The target is a putative esterase from Bacteroidota.

Target sequence: MAYGGDGSAYLPHNSKNFENWIVEDVNNAIIENIDCTSTKSNLFISGLSMGGYGALRLGAKHTETYSAISGHSSITDITQMHLFVEEDEALYTEKEQTETSVFDMMLSNKNNLPPTRFDCGKDDLLIEHNRKLHNQLIAQKIPHVYEEFEGAHEWPYWQEHIKKSLLFFNNINT

Starting minibinder sequence: MLSFKVDIELNNPNPEFIIPFPVSDDDDDDDDDFPFAALIIKKNDDGTLEVKPVGAEDKAEKVAKKIFQ

The predicted pose of the binder on its target:
Amino acid sequence: MAYGGDGSAYLPHNSKNFENWIVEDVNNAIIENIDCTSTKSNLFISGLSMGGYGALRLGAKHTETYSAISGHSSITDITQMHLFVEEDEALYTEKEQTETSVFDMMLSNKNNLPPTRFDCGKDDLLIEHNRKLHNQLIAQKIPHVYEEFEGAHEWPYWQEHIKKSLLFFNNINT
Amino acid sequence: MLSFKVDIELNNPNPEFIIPFPVSDDDDDDDDDFPFAALIIKKNDDGTLEVKPVGAEDKAEKVAKKIFQ
Repeated sequence: MAYGGDGSAYLPHNSKNFENWIVEDVNNAIIENIDCTSTKSNLFISGLSMGGYGALRLGAKHTETYSAISGHSSITDITQMHLFVEEDEALYTEKEQTETSVFDMMLSNKNNLPPTRFDCGKDDLLIEHNRKLHNQLIAQKIPHVYEEFEGAHEWPYWQEHIKKSLLFFNNINT
Repeated sequence: MLSFKVDIELNNPNPEFIIPFPVSDDDDDDDDDFPFAALIIKKNDDGTLEVKPVGAEDKAEKVAKKIFQ
């Protein structure tokens, strides 16, 4: 039952919030809620599961905002959402691939992509999608760190590995 | 505002870590004015993490506790 990313991953199955995330670019709303005067050099984004999709996509889209990007057990394309929620796929069919695919967003902004890392559990249902993203980035010579650890799509995995985001970010602005 | 101990040493002078996530909603709540939730995380002087839930704050607080305990 418990998994990460979004409301469906943490809460009963309902795709409505995910539809809002996809339709709306929420980056400005996030930044408006930051009450500090941080510069790009101090701002980092991370996420898990559906939130990992958000972190990777928003970080790659808004490359002037975030100094580093991390994902844990991430959905890498919005078409993978049906694995977690019931949703009407017609909501996504009119969107550009750069708005739905993490790889295509990273490719479109590859010259400005900040330091990026992501990981996935070896027994996670998303493991092959994460391996595909890694291989696609390698093929396009887009720098990143990719790691695999024991575990599945589950809270013990995220509780163990969230610190890898913190450690990665700590090395950016020392 | 929440505070958590971590077992790693963070050396960034004033980091802000953002963990965004979409939220599930039951369609009858003012949370529809916030299509997201997020954790904004800063480092306190004593090395603990200061975690501010934003957006759908009740849901964000639950996520923070699941992650950091």

Every structure and outcome here is a computational prediction, and none comes from an experiment.

## Design 1

We begin with Pro13→Lys and Val63→Ile in the binder, and predicted binding is impaired. Loop position 13 only trades a faint contact with target Asn173 for one with Asn42. In the helix, Ile63 reaches target Ala9, where valine had no steady partner. These contacts don't explain the loss, and we keep the starting design.

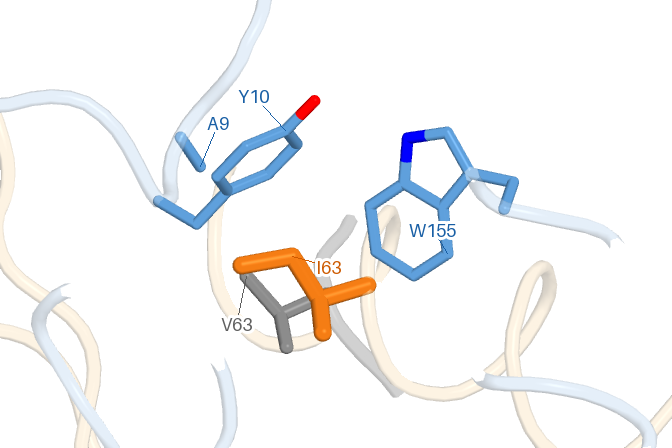
Val63→Ile near target Ala9, Tyr10 and Trp155, with the old side chain gray, the new one orange and target residues blue, as in all the close-ups. Dashes in these pictures mark polar contacts in a single prediction; a bond that most other predictions lack is treated as absent in the text.

## Design 2

With Asp7→Ala and Phe21→His in place, predicted binding falls sharply. The binder's Asp7 had brushed target Lys163, and its Phe21 had grazed target Trp21 and Gly51. Neither replacement holds a steady contact, and the binder sits differently. Perhaps the charge or the hydrophobic ring helps position it, but we can't tell which.

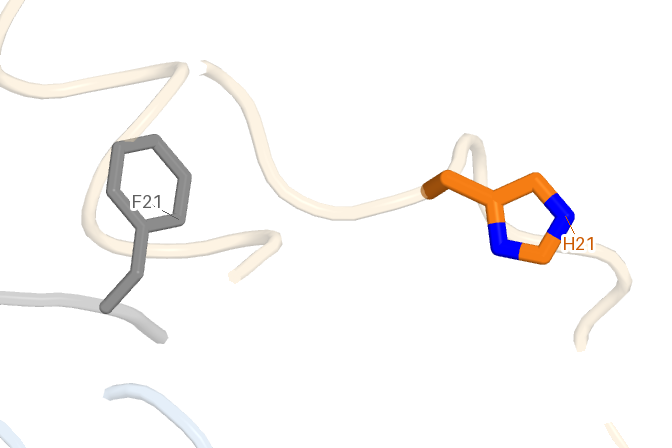
Phe21→His, with the old binder laid onto the new pose and no target residue close enough to draw.

## Design 3

For Phe36→Thr and Ile67→Pro, the predicted outcome against the starting design is a large loss. The binder's Phe36 had rested on target Ala29, and its Ile67 on target Ile162; now no reliable pose emerges. Threonine offers less hydrophobic surface and proline tends to break helices, so either could be responsible.

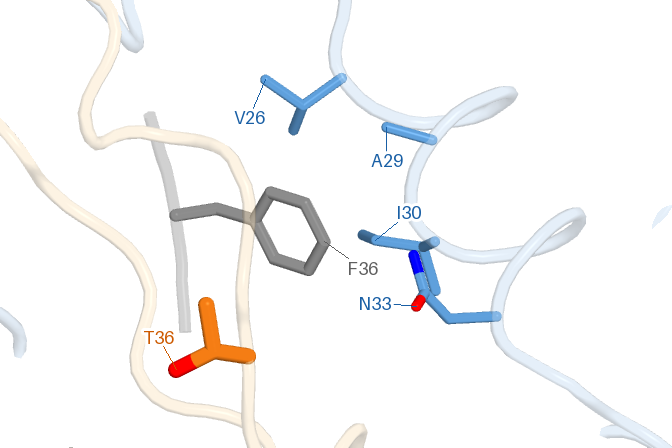
Phe36→Thr, with the variant laid onto the earlier pose beside target Val26, Ala29, Ile30 and Asn33.

## Design 4

Under Pro20→Leu and Asp32→Gly, predicted binding is improved. The binder's Pro20, in its second strand, had leaned on target Ile45. As the pose shifts, Leu20 nestles against target Val26, Ile30, Gly51 and Gly54, and forms backbone hydrogen bonds with Ser46 and Leu48. Unlike proline, leucine has a backbone NH to donate, which probably helps extend the strand pairing.

Binder loop position 32 goes from no steady contact to grazing target Leu11. Leucine is the likelier contributor, though the pair isn't separated. We carry both forward in the best design so far.

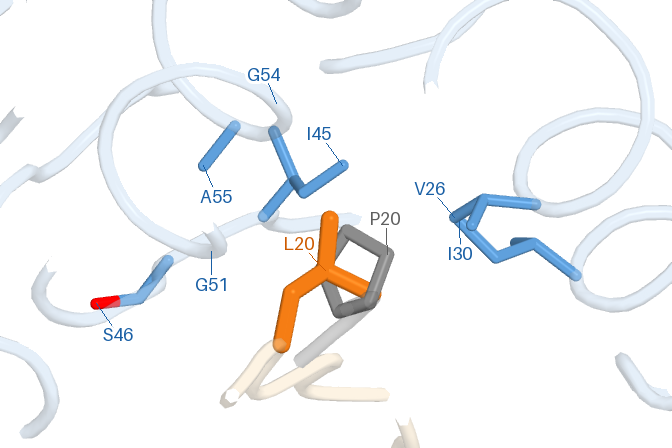
Pro20→Leu among target Val26, Ile30, Ile45, Ser46, Gly51, Gly54 and Ala55.

## Design 5

With Glu16→Arg and Phe34→Ile, predicted binding falls. The binder's Glu16 had hydrogen-bonded to target Ser38 and the backbone of Asp35. Arginine keeps the strand pairing but loses those bonds, plausibly because its side chain cannot accept them. In a binder loop, Ile34 also gives up phenylalanine's contacts with target Phe18 and Trp21.

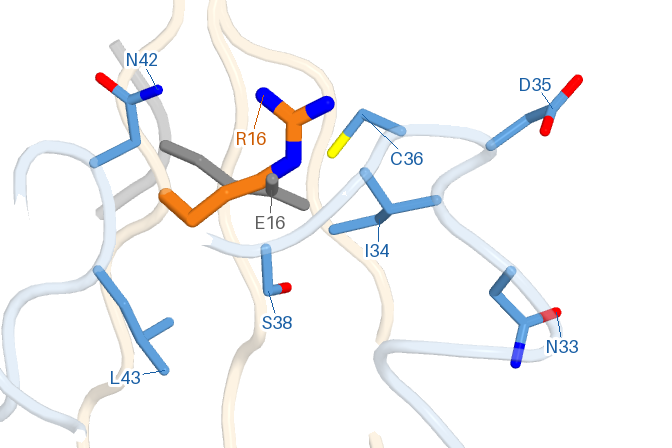
Glu16→Arg near target Ile34, Asp35, Ser38, Asn42 and Leu43.

## Design 6

Glu16→Leu with Ile67→Gly gives a large predicted loss against the best design so far. The binder's Leu16 lies against target Ile34, Cys36 and Leu43 but cannot make glutamate's side-chain hydrogen bonds. Its Gly67, lacking a side chain, only skims target Gln159 and the Ile162 that isoleucine had covered. The pose also shifts.

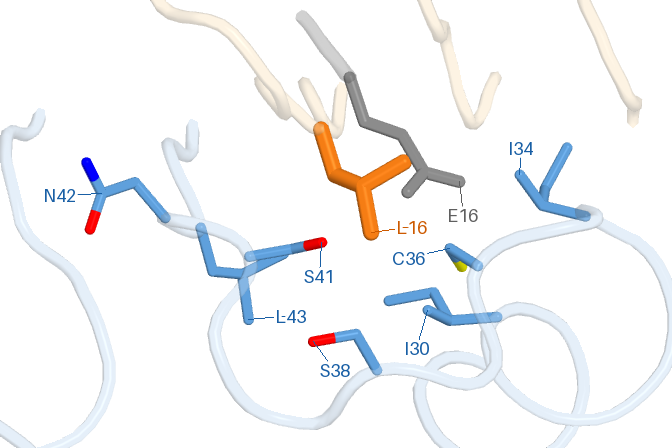
Glu16→Leu near target Ile34, Cys36, Ser38 and Leu43.

## Design 7

Under Asn12→Arg and Pro35→Glu, binding is predicted to improve. The binder's Asn12 had only loose contacts near the target's C-terminal end. Arg12 lies against target Phe44 and Asn170, hydrogen-bonds to the backbones of Phe169 and Ile172, and bonds to Asn170 through its own backbone. A long hydrogen-bond donor seems well suited to the carbonyls at this helix end.

The binder's Glu35 loses proline's faint contact with target Trp21, though it could contribute indirectly. Both substitutions join the best design so far.

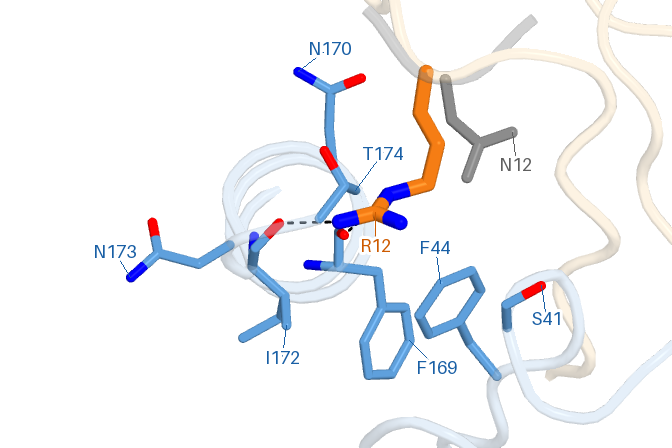
Asn12→Arg beside target Phe44, Phe169, Asn170 and Ile172.

## Design 8

With Ser24→Pro and Lys66→Met in place, predicted binding stays about level. Binder position 24 has no steady contact either way. Met66 lies against target Trp155 and Gln159 as lysine did, though the backbone hydrogen bond to Gln159 disappears. Chain length may matter more here than charge. We keep design 7.

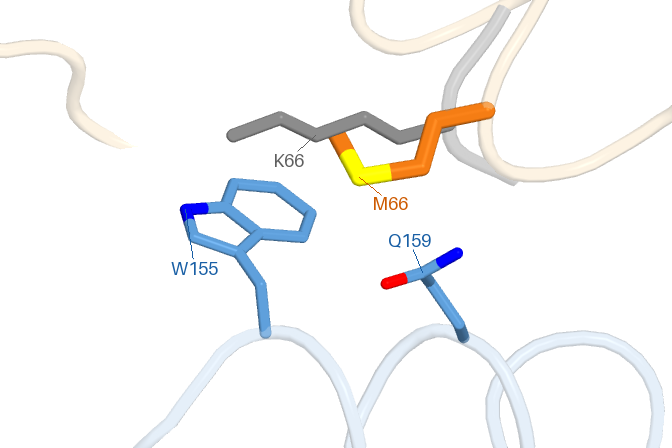
Lys66→Met beside target Trp155 and Gln159.

## Design 9

For Leu10→Met and Ile67→His, the computed outcome is a large loss. The binder's Met10 exchanges target Leu166 for Phe44 while staying by Asn170. Its His67 leaves target Ile162 for Trp155 and Gln159, hydrogen-bonding to the latter. That new bond apparently cannot make up for what is lost, including some of binder Arg12's hydrogen bonds.

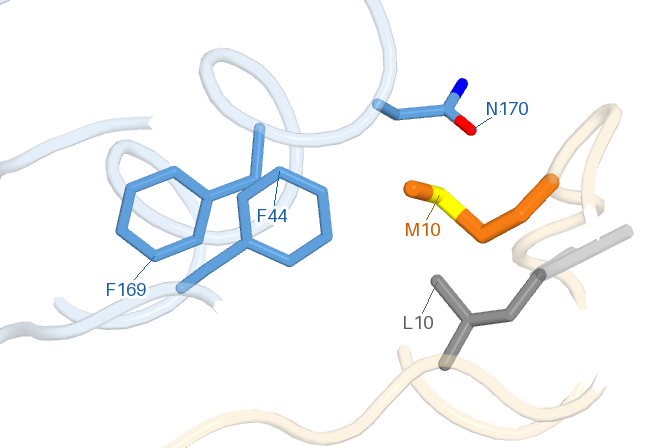
Leu10→Met, with the old binder laid onto the new pose, near target Phe44, Phe169 and Asn170.

## Design 10

Under Phe17→Met and Lys52→Asn, predicted binding is badly impaired. The binder's Phe17 had sat among target Phe44, Leu166 and Phe169, and methionine loses touch with Phe44. In the binder's fourth strand, the shorter Asn52 loses lysine's hydrogen bond to target Asn33. Both aromatic packing and reach may matter.

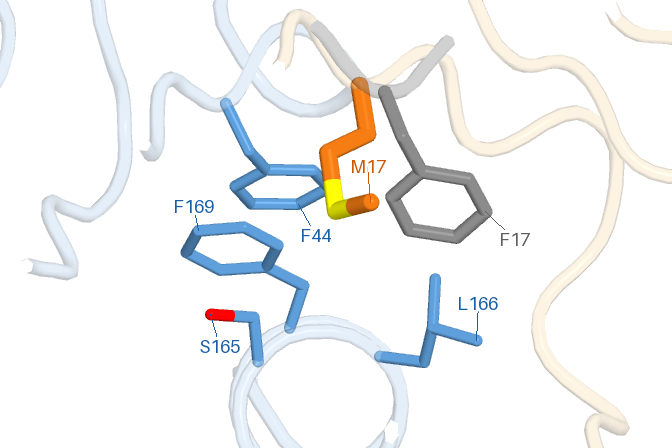
Phe17→Met near target Phe44, Ser165, Leu166 and Phe169.

## Design 11

With Glu16→Thr and Phe17→Leu, predicted binding falls. The binder's Thr16 preserves the strand pairing and touches target Leu43, but seems too short for glutamate's bonds to Asp35 and Ser38. Leu17 keeps phenylalanine's target partners, Phe44, Leu166 and Phe169. That points toward position 16, although leucine may fill its space less well.

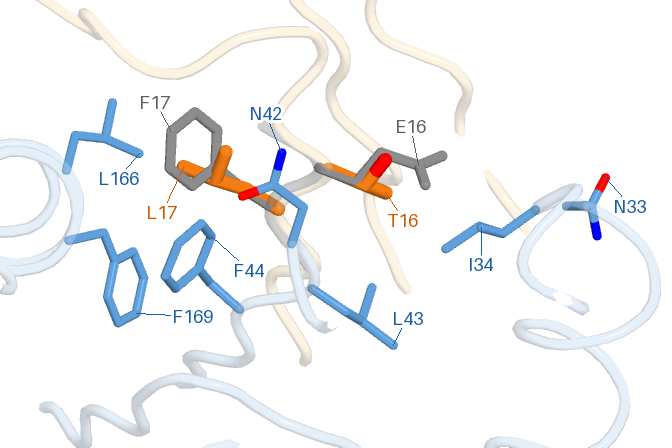
Glu16→Thr and Phe17→Leu near target Ile34, Asn42, Leu43, Phe44, Leu166 and Phe169.

## Design 12

Asp7→Tyr with Ala37→Ile brings a large predicted loss against the best design so far. No dependable pose is found. Tyrosine cannot reproduce the salt bridge that binder Asp7 now makes with target Lys163. Binder Ala37 had no steady target contact, but a bulkier side chain might disturb the binder's own fold.

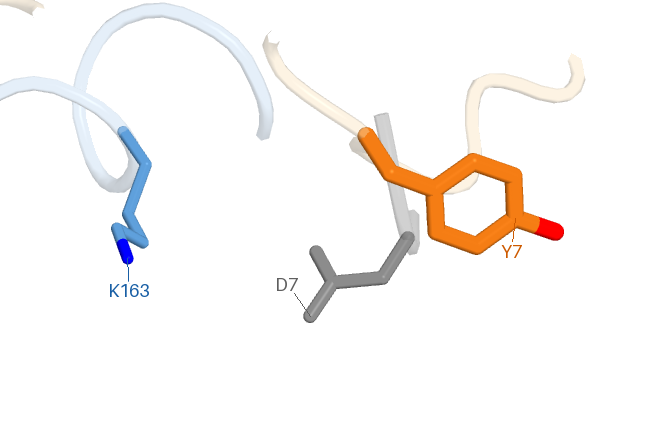
Asp7→Tyr near target Lys163.

## Design 13

Under Leu10→Met and Ile18→Val, modelled binding is strongly impaired. The binder's Met10 again loses target Leu166. Its Val18 keeps the strand pairing and contact with target Ile30 and Ile45 but, a carbon smaller, no longer reaches Leu43. Both changes suggest that a close hydrophobic fit matters.

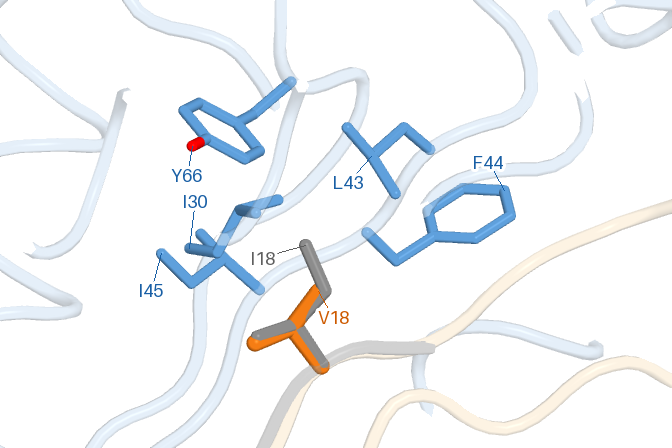
Ile18→Val among target Ile30, Leu43, Phe44, Ile45 and Tyr66.

## Design 14

With Ile8→Thr and Lys52→Phe, predicted binding drops steeply. The binder's Ile8 had rested on target Lys163, Leu166 and Leu167, while the more polar threonine finds no steady partner. Phe52 lies against target Asn33 and Ile34 but cannot supply lysine's hydrogen bond to Asn33. Either loss could account for the result.

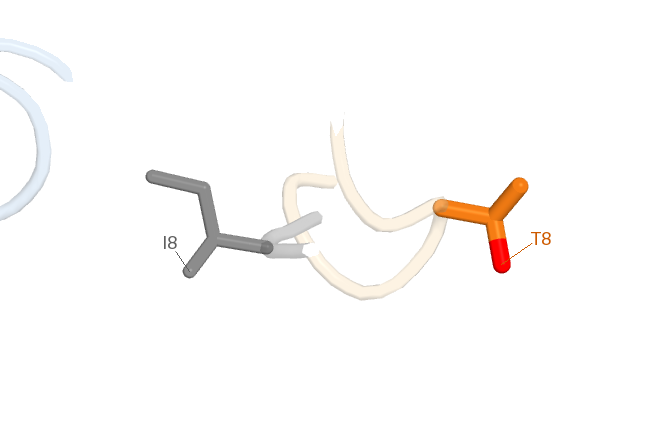
Ile8→Thr, with the old binder laid onto the new pose and no target residue near enough to draw.

## Design 15

For Arg12→Val and Glu16→Ser, the predicted outcome is a loss. The binder's Val12 touches target Asn42 and Asn170 but gives up arginine's bonds to the Phe169 and Ile172 backbones. Ser16 retains only the strand pairing with target Asn42 and Phe44. Backbone bonds alone apparently cannot stand in for those long polar side chains.

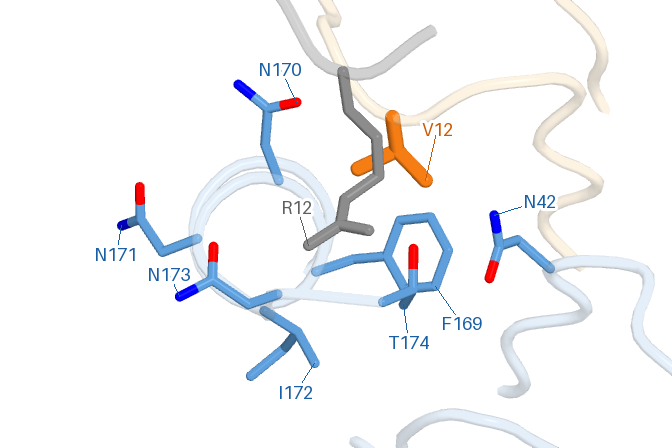
Arg12→Val near target Asn42, Phe169, Asn170 and Ile172.

## Design 16

Under Glu9→Leu and Leu20→Phe, predicted binding is severely impaired. Binder loop position 9 only brushes target Leu167 and Asn170, before and after. Phe20 keeps leucine's backbone bonds and its contacts with target Val26, Ile45, Gly51 and Ala55, but loses Gly54. The ring may fit poorly, though such modest changes don't explain so large a drop.

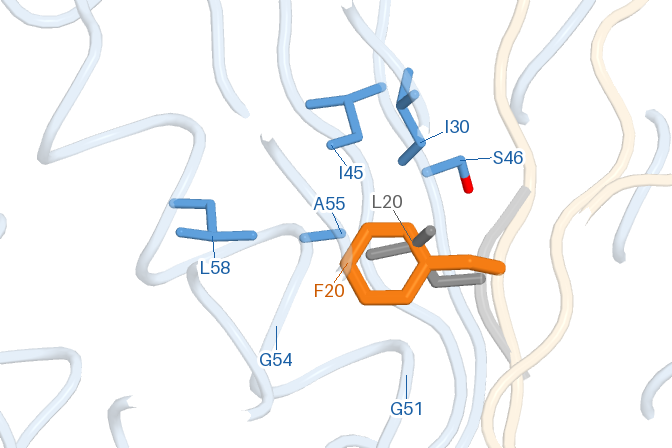
Leu20→Phe among target Ile30, Ile45, Gly51, Gly54, Ala55 and Leu58.

## What this target wants

The best overall is design 7, carrying Pro20→Leu, Asp32→Gly, Asn12→Arg and Pro35→Glu. Its interface is confidently modelled, and its predicted binding is far better than the starting design's.

Final sequence: MLSFKVDIELNRPNPEFIILFPVSDDDDDDDGDFEFAALIIKKNDDGTLEVKPVGAEDKAEKVAKKIFQ

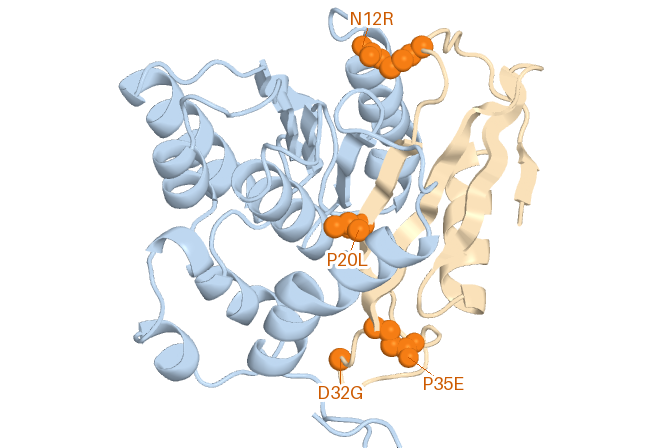
The final complex, with the target pale blue, the binder pale orange and side chains that differ from the start as orange spheres.

Substitutions always come in pairs here, so each preference is an inference. The predictions favor a binder strand, positions 16 to 20, that pairs with the target backbone from Asn42 to Leu48. Along it, they favor Glu16 for hydrogen bonds to target Asp35 and Ser38, and Phe17, Ile18 and Leu20 for a snug hydrophobic fit.

In the preceding binder loop, they favor acidic Asp7 opposite target Lys163, branched hydrophobic Ile8 and Leu10 against target Leu166, and Arg12 reaching the backbone of target Phe169 and Ile172. Elsewhere, they favor binder aromatics at 21, 34 and 36, Lys52 bonding to target Asn33, and Ile67 covering target Ile162. Binder positions 24 and 66 appear more tolerant.

The predictions argue against proline at binder position 20, dropping the side-chain hydrogen bonds at 12, 16 or 52, and shrinking the hydrophobic anchors or making them polar. Even conservative swaps at 10, 18 and 20 accompany large predicted losses, so shape seems to matter along with hydrophobicity.